The target is a DUF971 domain-containing protein from a Chloroflexota bacterium, possibly a single domain of the full protein. Its binding site consists mainly of strands and their adjoining loops.

Target sequence: MSEERPRPVQIAVYRRSRVMRVGWSDEHESEHPWEHLRWNCPCAECQGEMGVPGRLRFTERLTEDQTSMVDAVEVGRYAVQPIWQDGHSTGIYSFDLLRRLCQCPECRSAAATGP

The starting design is a 64-residue minibinder: QPPYEDEVVEYPPGSGPDYKDPDVRALIRQFRRDVRRASPAERRALRREFLRRLRAIRAARAAQ

The predicted pose of the binder on its target:
């Protein structure tokens, strides 16, 4: 039986710092700047599909409204859905994706050694 | 209030209505439609109303 995957035990949005922090069951803490989350929005509009490039491919800068997180809601106990000030809400960020997006030195080192 | 302190909103996993809640889904759809046609001033008012309604849904579900 493989180990249980780390799961969020706390998710918090810090409005002045403009970050989301996630506390994990393996005691790791990840910090996700809102702009970084928006650049990595996994939805088809942002990333593209079926040979059509996503909108972020043609974006040089994100506006303040595009990177202002109004709120977030849980999705099926495995993801969160941020609601952005520009009305965008189609990004479903799995907890696995959030863990992969963590930019701390430990997580960066682990990502660099993977295939 | 100290300038380094933040306004924090916590989302304990599994503790409230999620994207499947019909009231939450409807609120998110309405917000998206309204914001697309709104001026910057109108977006601030829409944001406040959205947050107020979402908090009310969360409070109602927590009381049940």
């Amino acid at each position: 039986m493989s180990e249980e995957r780390p799961r969020p035990v706390q998710i918090a949005v810090y409005r002045r710092s403009r970050v989301m922090r996630v506390g994990w069951s393996d005691e790791h803490e990840s910090e996700h700047p809102w702009e970084h989350l928006r650049w990595n929005c996994p939805c088809a509009e942002c990333q593209g599909e079926m040979g059509v490039p996503g909108r972020l491919r043609f974006t040089e800068r994100l506006t303040e409204d595009q990177t202002s997180m109004v709120d977030a809601v849980e999705v099926g106990r495995y993801a969160v859905q941020p609601i952005w000030q520009d009305g965008h809400s189609t990004g479903i960020y799995s907890f696995d994706l959030l863990r992969r997006l963590c930019q701390c030195p430990e997580c960066r080192s682990a990502a660099a050694t993977g295939p | 209030q100290p300038p380094y302190e933040d306004e924090v909103v916590e989302y304990p996993p599994g503790s409230g209505p999620d994207y499947k809640d019909p009231d939450v889904r409807a609120l998110i759809r309405q917000f998206r439609r309204d914001v697309r046609r709104a001026s910057p001033a109108e977006r601030r008012a829409l944001r406040r109303e959205f947050l107020r309604r979402l908090r009310a849904i969360r409070a109602a579900r927590a009381a049940q």

The binder lays a short strand along target I11 to V13, runs a loop past target E74, and rests two helices against the surface around target V70 and I83. All structures and binding changes here come from a computational model, with nothing measured experimentally.

## Positions 31 and 32

In the binder's first helix, F31 rests on target I83 and R32 on target G87. Does F31→W/R32→A strengthen, weaken or preserve binding? It weakens it greatly, by this estimate. The model cannot place the variant reliably. Tryptophan may be too bulky, or the arginine may be missed.

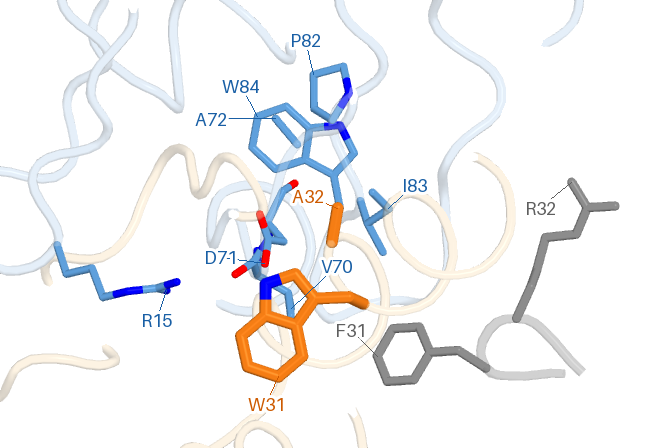
F31→W/R32→A overlaid on the earlier pose near target V70 and I83, with old side chains gray, new ones orange and target residues blue. Dashes in these pictures mark polar contacts in a single prediction; a bond that most other predictions lack is treated as absent in the text.

## Positions 12 and 31

Binder P12 only grazes target E74, while F31 sits against target I83. Is P12→I/F31→Y likely to gain or lose affinity? It is likely to lose a great deal, and its pose is uncertain. Tyrosine may bring a hydroxyl into a greasy contact, though losing proline could also loosen the loop.

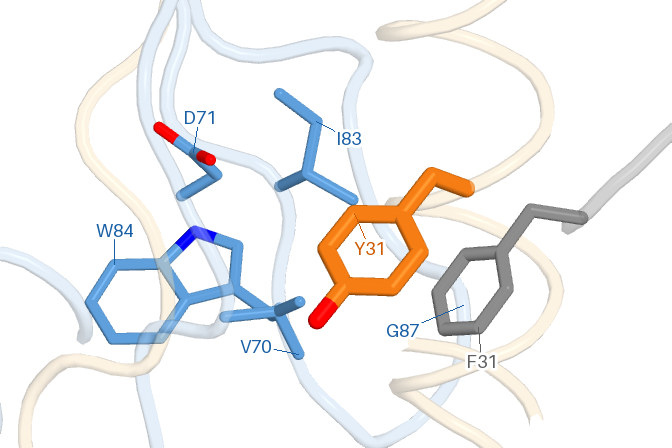
F31→Y overlaid on the earlier pose near target V70, I83 and G87.

## Positions 8 and 14

Binder V8 touches target Y14, and the backbone of binder G14 hydrogen-bonds to target E74. Would V8→M/G14→R improve on the working design? No, the prediction is a large setback, with no dependable pose. Glycine allows backbone angles that arginine resists, which may matter here, but neither substitution is tested alone.

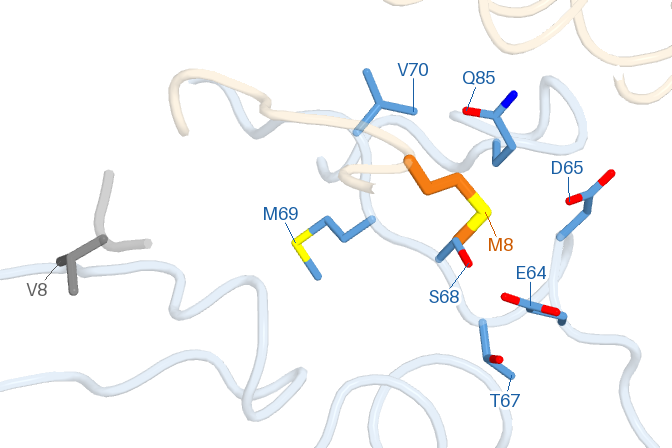
V8→M overlaid on the earlier pose, with target D65, M69, V70 and Q85.

## Positions 13 and 32

Binder P13 nestles against target P8 and V9, and R32 lies on target G87. Does P13→R/R32→P give the target a stronger partner? No, a much weaker one is predicted, and its placement is unresolved. Proline inside a helix breaks backbone hydrogen bonding, while arginine seems a poor replacement in a compact nonpolar contact.

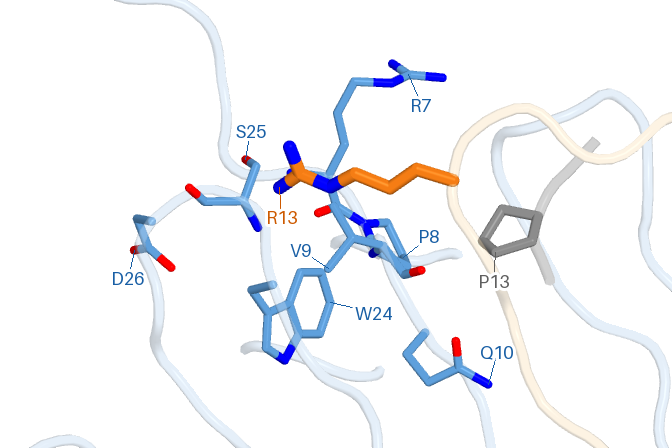
P13→R overlaid on the earlier pose near target R7, P8 and V9.

## Positions 3 and 24

Binder P3 has no lasting contact with the target, and V24, in the first helix, just brushes target V73. Does P3→L/V24→K leave binding intact? No, it is predicted to impair it. With no trustworthy pose and so few original contacts, the cause is unclear, although lysine may sit badly beside a valine.

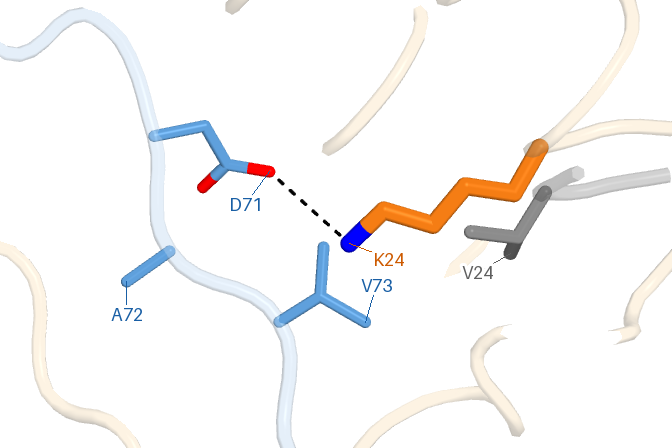
V24→K beside target D71, A72 and V73.

## Position 13

Binder P13 lies against target P8 and V9, in the loop after the strand. Does P13→N strengthen, weaken or preserve binding? It weakens it, by this estimate. Asparagine gives up those contacts and merely skims target R77. Binder R47 gains a hydrogen bond to target Q85, but binder D6 loses its bonds to target R15 and S17. Proline probably supplies both a nonpolar surface and a loop shape that positions nearby residues.

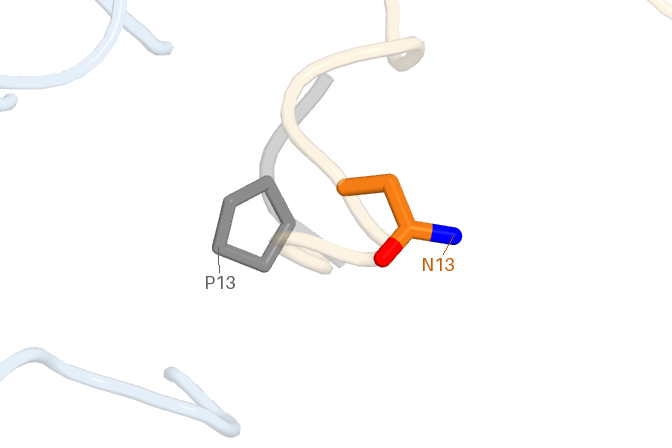
P13→N with the old binder overlaid on the new pose, where no target residue is near enough to draw.

## Position 9

Binder V9 pairs its backbone with target V13. Is V9→T likely to gain or lose affinity? It is likely to gain, and T9 enters the working design. The backbone pairing is unchanged, so the contacts do not explain the gain. Threonine keeps the branched shape that suits a strand, and its hydroxyl may suit the polar surroundings.

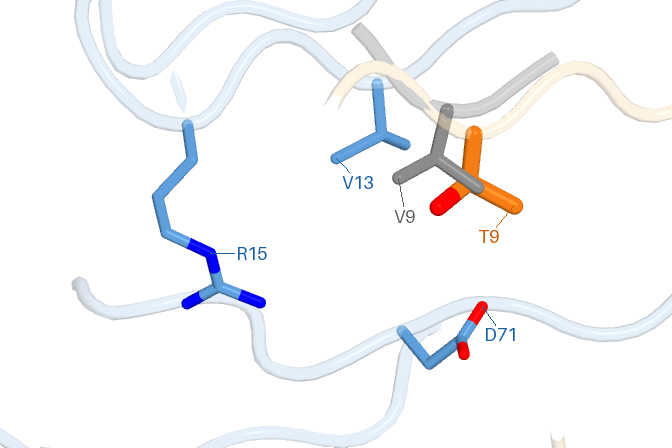
V9→T near target V13, R15 and D71.

## Position 35

Binder V35, in the first helix, meets the target loop at D86 and G87. Would V35→L improve on the working design? No, a large setback is predicted, and the model finds no convincing pose. Leucine reaches farther than valine, so the helix may lie too close to this loop to accommodate it.

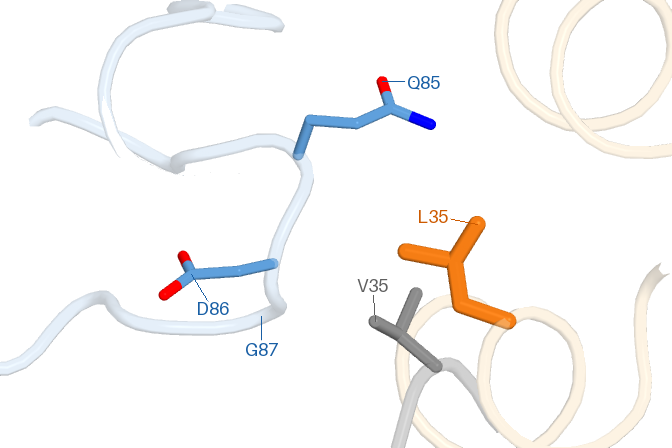
V35→L beside target Q85, D86 and G87.

## Positions 11 and 18

Binder Y11 pairs its backbone with target I11, contacts target I11, V13, D71 and A72, and hydrogen-bonds to D71. Binder D18 leans on target E74. Does Y11→E/D18→N make a stronger partner? No, a far weaker one in the model. N18 still touches E74, but E11 retains only the backbone pairing. Replacing a ring with a negative charge near target D71 is the likelier cause, though the pair is not separated.

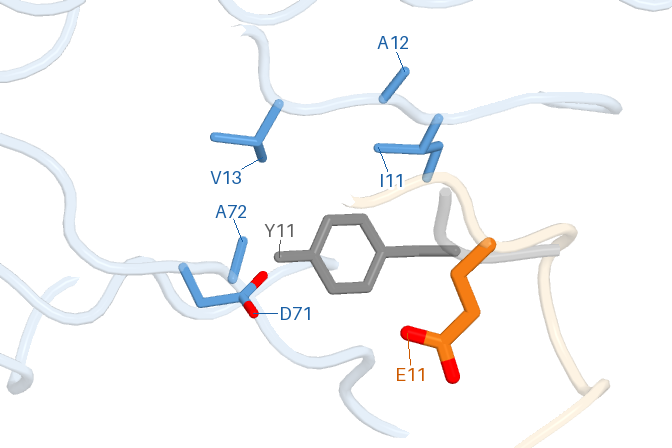
Y11→E near target I11, V13, D71 and A72.

## Position 50

In the binder's second helix, F50 covers target V70 and I83. Does F50→W leave binding intact? No, it is predicted to impair it severely, leaving no reliable pose. Both residues are aromatic, so the problem is probably fit: the larger indole may crowd the space between the helices and this hydrophobic patch.

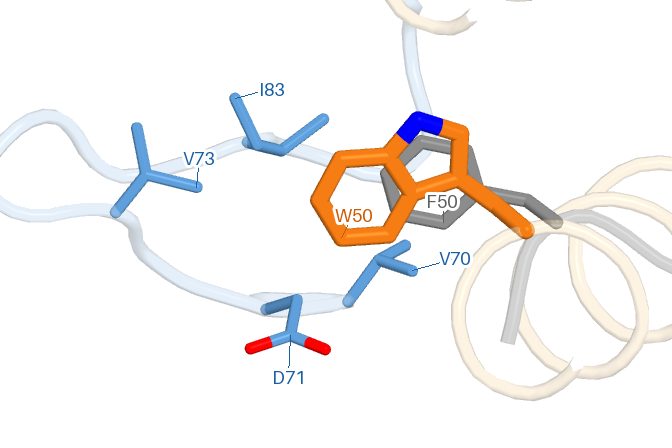
F50→W overlaid on the earlier pose near target V70, V73 and I83.

## Positions 13 and 19

Binder P13 contacts target P8 and V9, while Y19 pairs its backbone with target E74 and rests on target V75. Does P13→I/Y19→D strengthen, weaken or preserve binding? It weakens it sharply, by this estimate, and the pose is in doubt. Isoleucine lacks proline's backbone constraint, and aspartate puts a negative charge near E74. Either could be responsible.

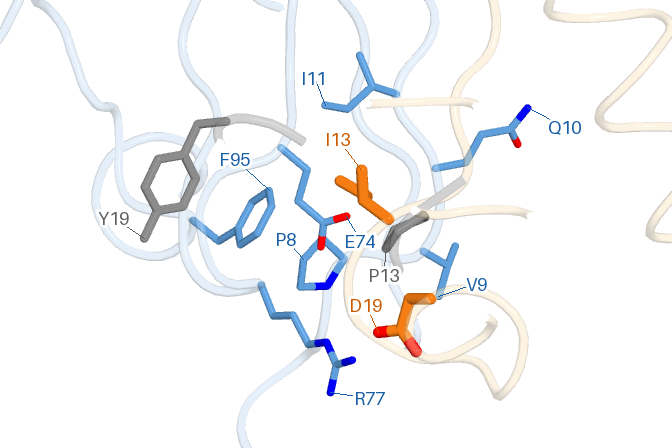
P13→I/Y19→D with target P8, V9, E74 and R77.

## Positions 11 and 17

Binder Y11 lies across target I11, V13 and A72 and hydrogen-bonds to target D71, whereas binder P17 hardly reaches target E74. Is Y11→F/P17→N likely to gain or lose affinity? Likely neither; affinity probably holds, and the working design stays as it is. F11 keeps the backbone pairing and contacts target I11, A72, E74 and V80. N17 remains peripheral, and binder Y19 picks up target Q81. The ring at position 11 seems to matter more than its hydroxyl.

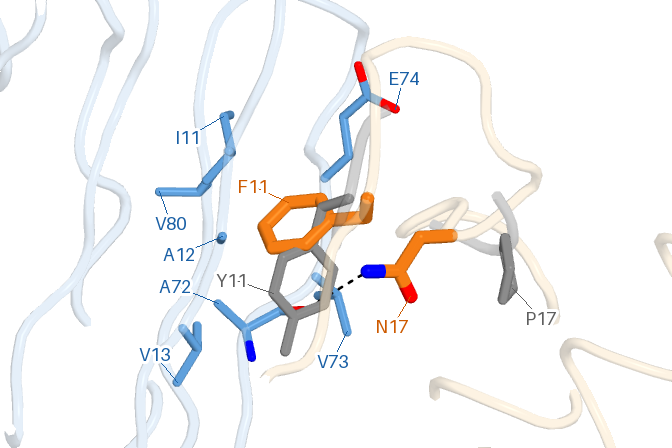
Y11→F/P17→N near target I11, A72, E74 and V80.

## Position 19

Binder Y19 bonds to the backbone of target E74 and lies against target V75. Would Y19→H improve on the working design? Yes, an improvement is predicted, and H19 is carried forward with T9. Histidine keeps both interactions, while binder V35 loses touch with target G87. A smaller ring may fit more comfortably, but the contacts offer no clear explanation.

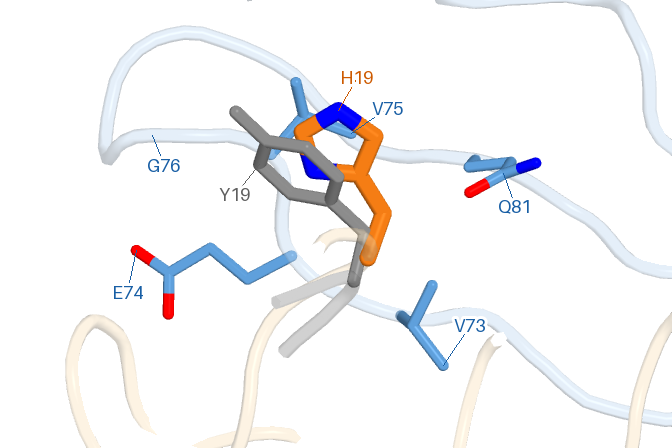
Y19→H beside target E74, V75 and Q81.

## Position 8

Binder V8, in the strand, touches target Y14. Does V8→F give the target a stronger partner? No, an equivalent one in the model, so valine stays. Phenylalanine also touches Y14, and binder E10 gains contact and a hydrogen bond with target Q10. The position appears to have room for a larger hydrophobic group without rewarding it.

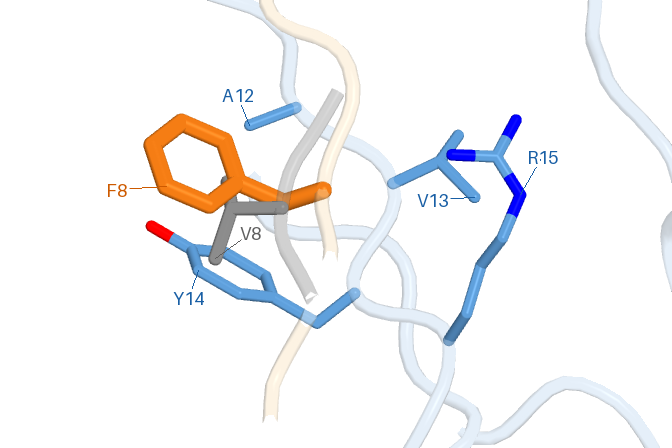
V8→F near target V13, Y14 and R15.

## Positions 6 and 10

Binder D6 rests on target Y14 and R16 and hydrogen-bonds along the target's R15 to S17 loop. Binder E10 now only skirts target Q10, I11 and A12. Does D6→N/E10→S leave binding intact? Yes, and it is predicted to improve it greatly, so both join the working design.

N6 keeps its hold on the loop and pairs backbones with target R15, a role binder E7 gives up. S10 hydrogen-bonds to target Q10 and contacts A12. Binder E7 takes over target Y14 from binder V8, which now pairs with target V13. The strand may be better seated, but the credit cannot be divided between the substitutions.

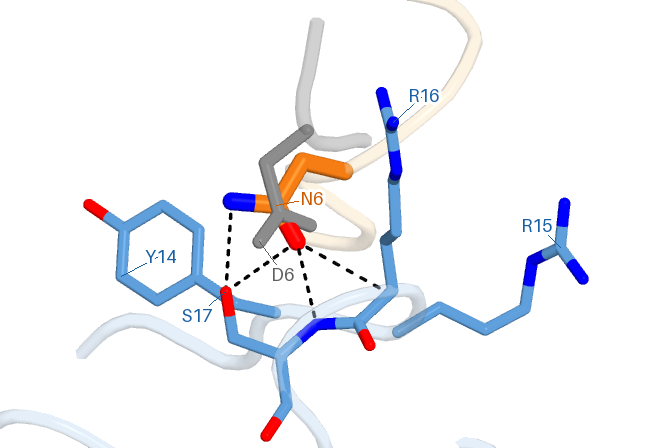
D6→N beside target Y14, R15, R16 and S17.

## Position 8 again

Binder V8 now pairs with target V13 and contacts both V13 and R15. Does V8→A strengthen, weaken or preserve binding? It weakens it, by this estimate. Alanine makes only glancing contact with target V13 and Y14, and binder N6 loses its Y14 contact and its bonds to the R15 and R16 backbone. A methyl group is probably too small to steady this end of the strand.

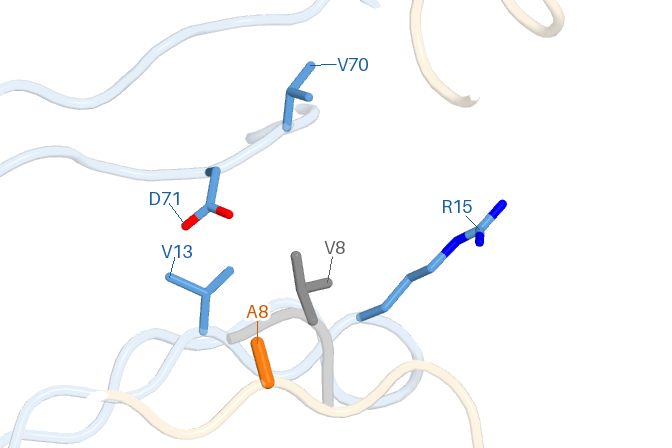
V8→A near target V13, R15 and D71.

## Position 11

Binder Y11, still paired with target I11, now contacts target I11 and E74 and hydrogen-bonds to the backbone of target A72. Is Y11→W likely to gain or lose affinity? Likely neither; affinity probably holds, and tyrosine stays. Tryptophan keeps the pairing, adds contact with target A72 and V80, and hydrogen-bonds to E74. Binder V8 reaches target D71, but binder D18 loses its bond to target G76 and binder V24 leaves target V73. These gains and losses may cancel.

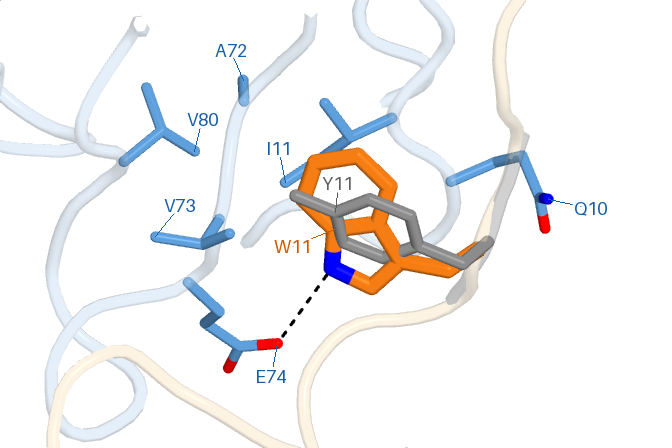
Y11→W near target I11, A72, E74 and V80.

## What the target wants

The best design carries D6→N/V9→T/E10→S/Y19→H: QPPYENEVTSYPPGSGPDHKDPDVRALIRQFRRDVRRASPAERRALRREFLRRLRAIRAARAAQ

It is predicted to bind far better than the starting design, and the model is confident of its interface.

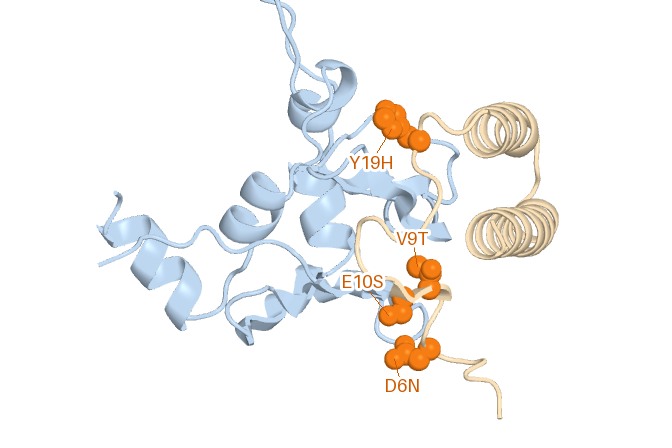
The final complex, with the target pale blue, the binder pale orange and the side chains that differ from the start as orange spheres.

The predictions favor a binder strand paired along target I11 to V13, with small polar residues at binder positions 9 and 10 and N6 holding the target's R15 to S17 loop. Asparagine at 6 and serine at 10 are supported only as a pair. Position 8 does best with a hydrophobic side chain larger than alanine, and position 11 with an aromatic ring. In the following loop, the model prefers proline at 13, against target P8 and V9, and histidine at 19, beside target E74 and V75.

On the helices, the predictions favor keeping F31 and F50 over target V70 and I83, and V35 against target D86. Binder R43 and R58 form modelled salt bridges with target D65 and D71, though neither is varied. The clearest things to avoid are extra bulk at 35 or 50, alanine at 8 and replacing P13. Larger rings at 31, acidic residues at 11 or 19, arginine at 14, lysine at 24 and proline at 32 are also suspect, but each is seen only alongside another substitution.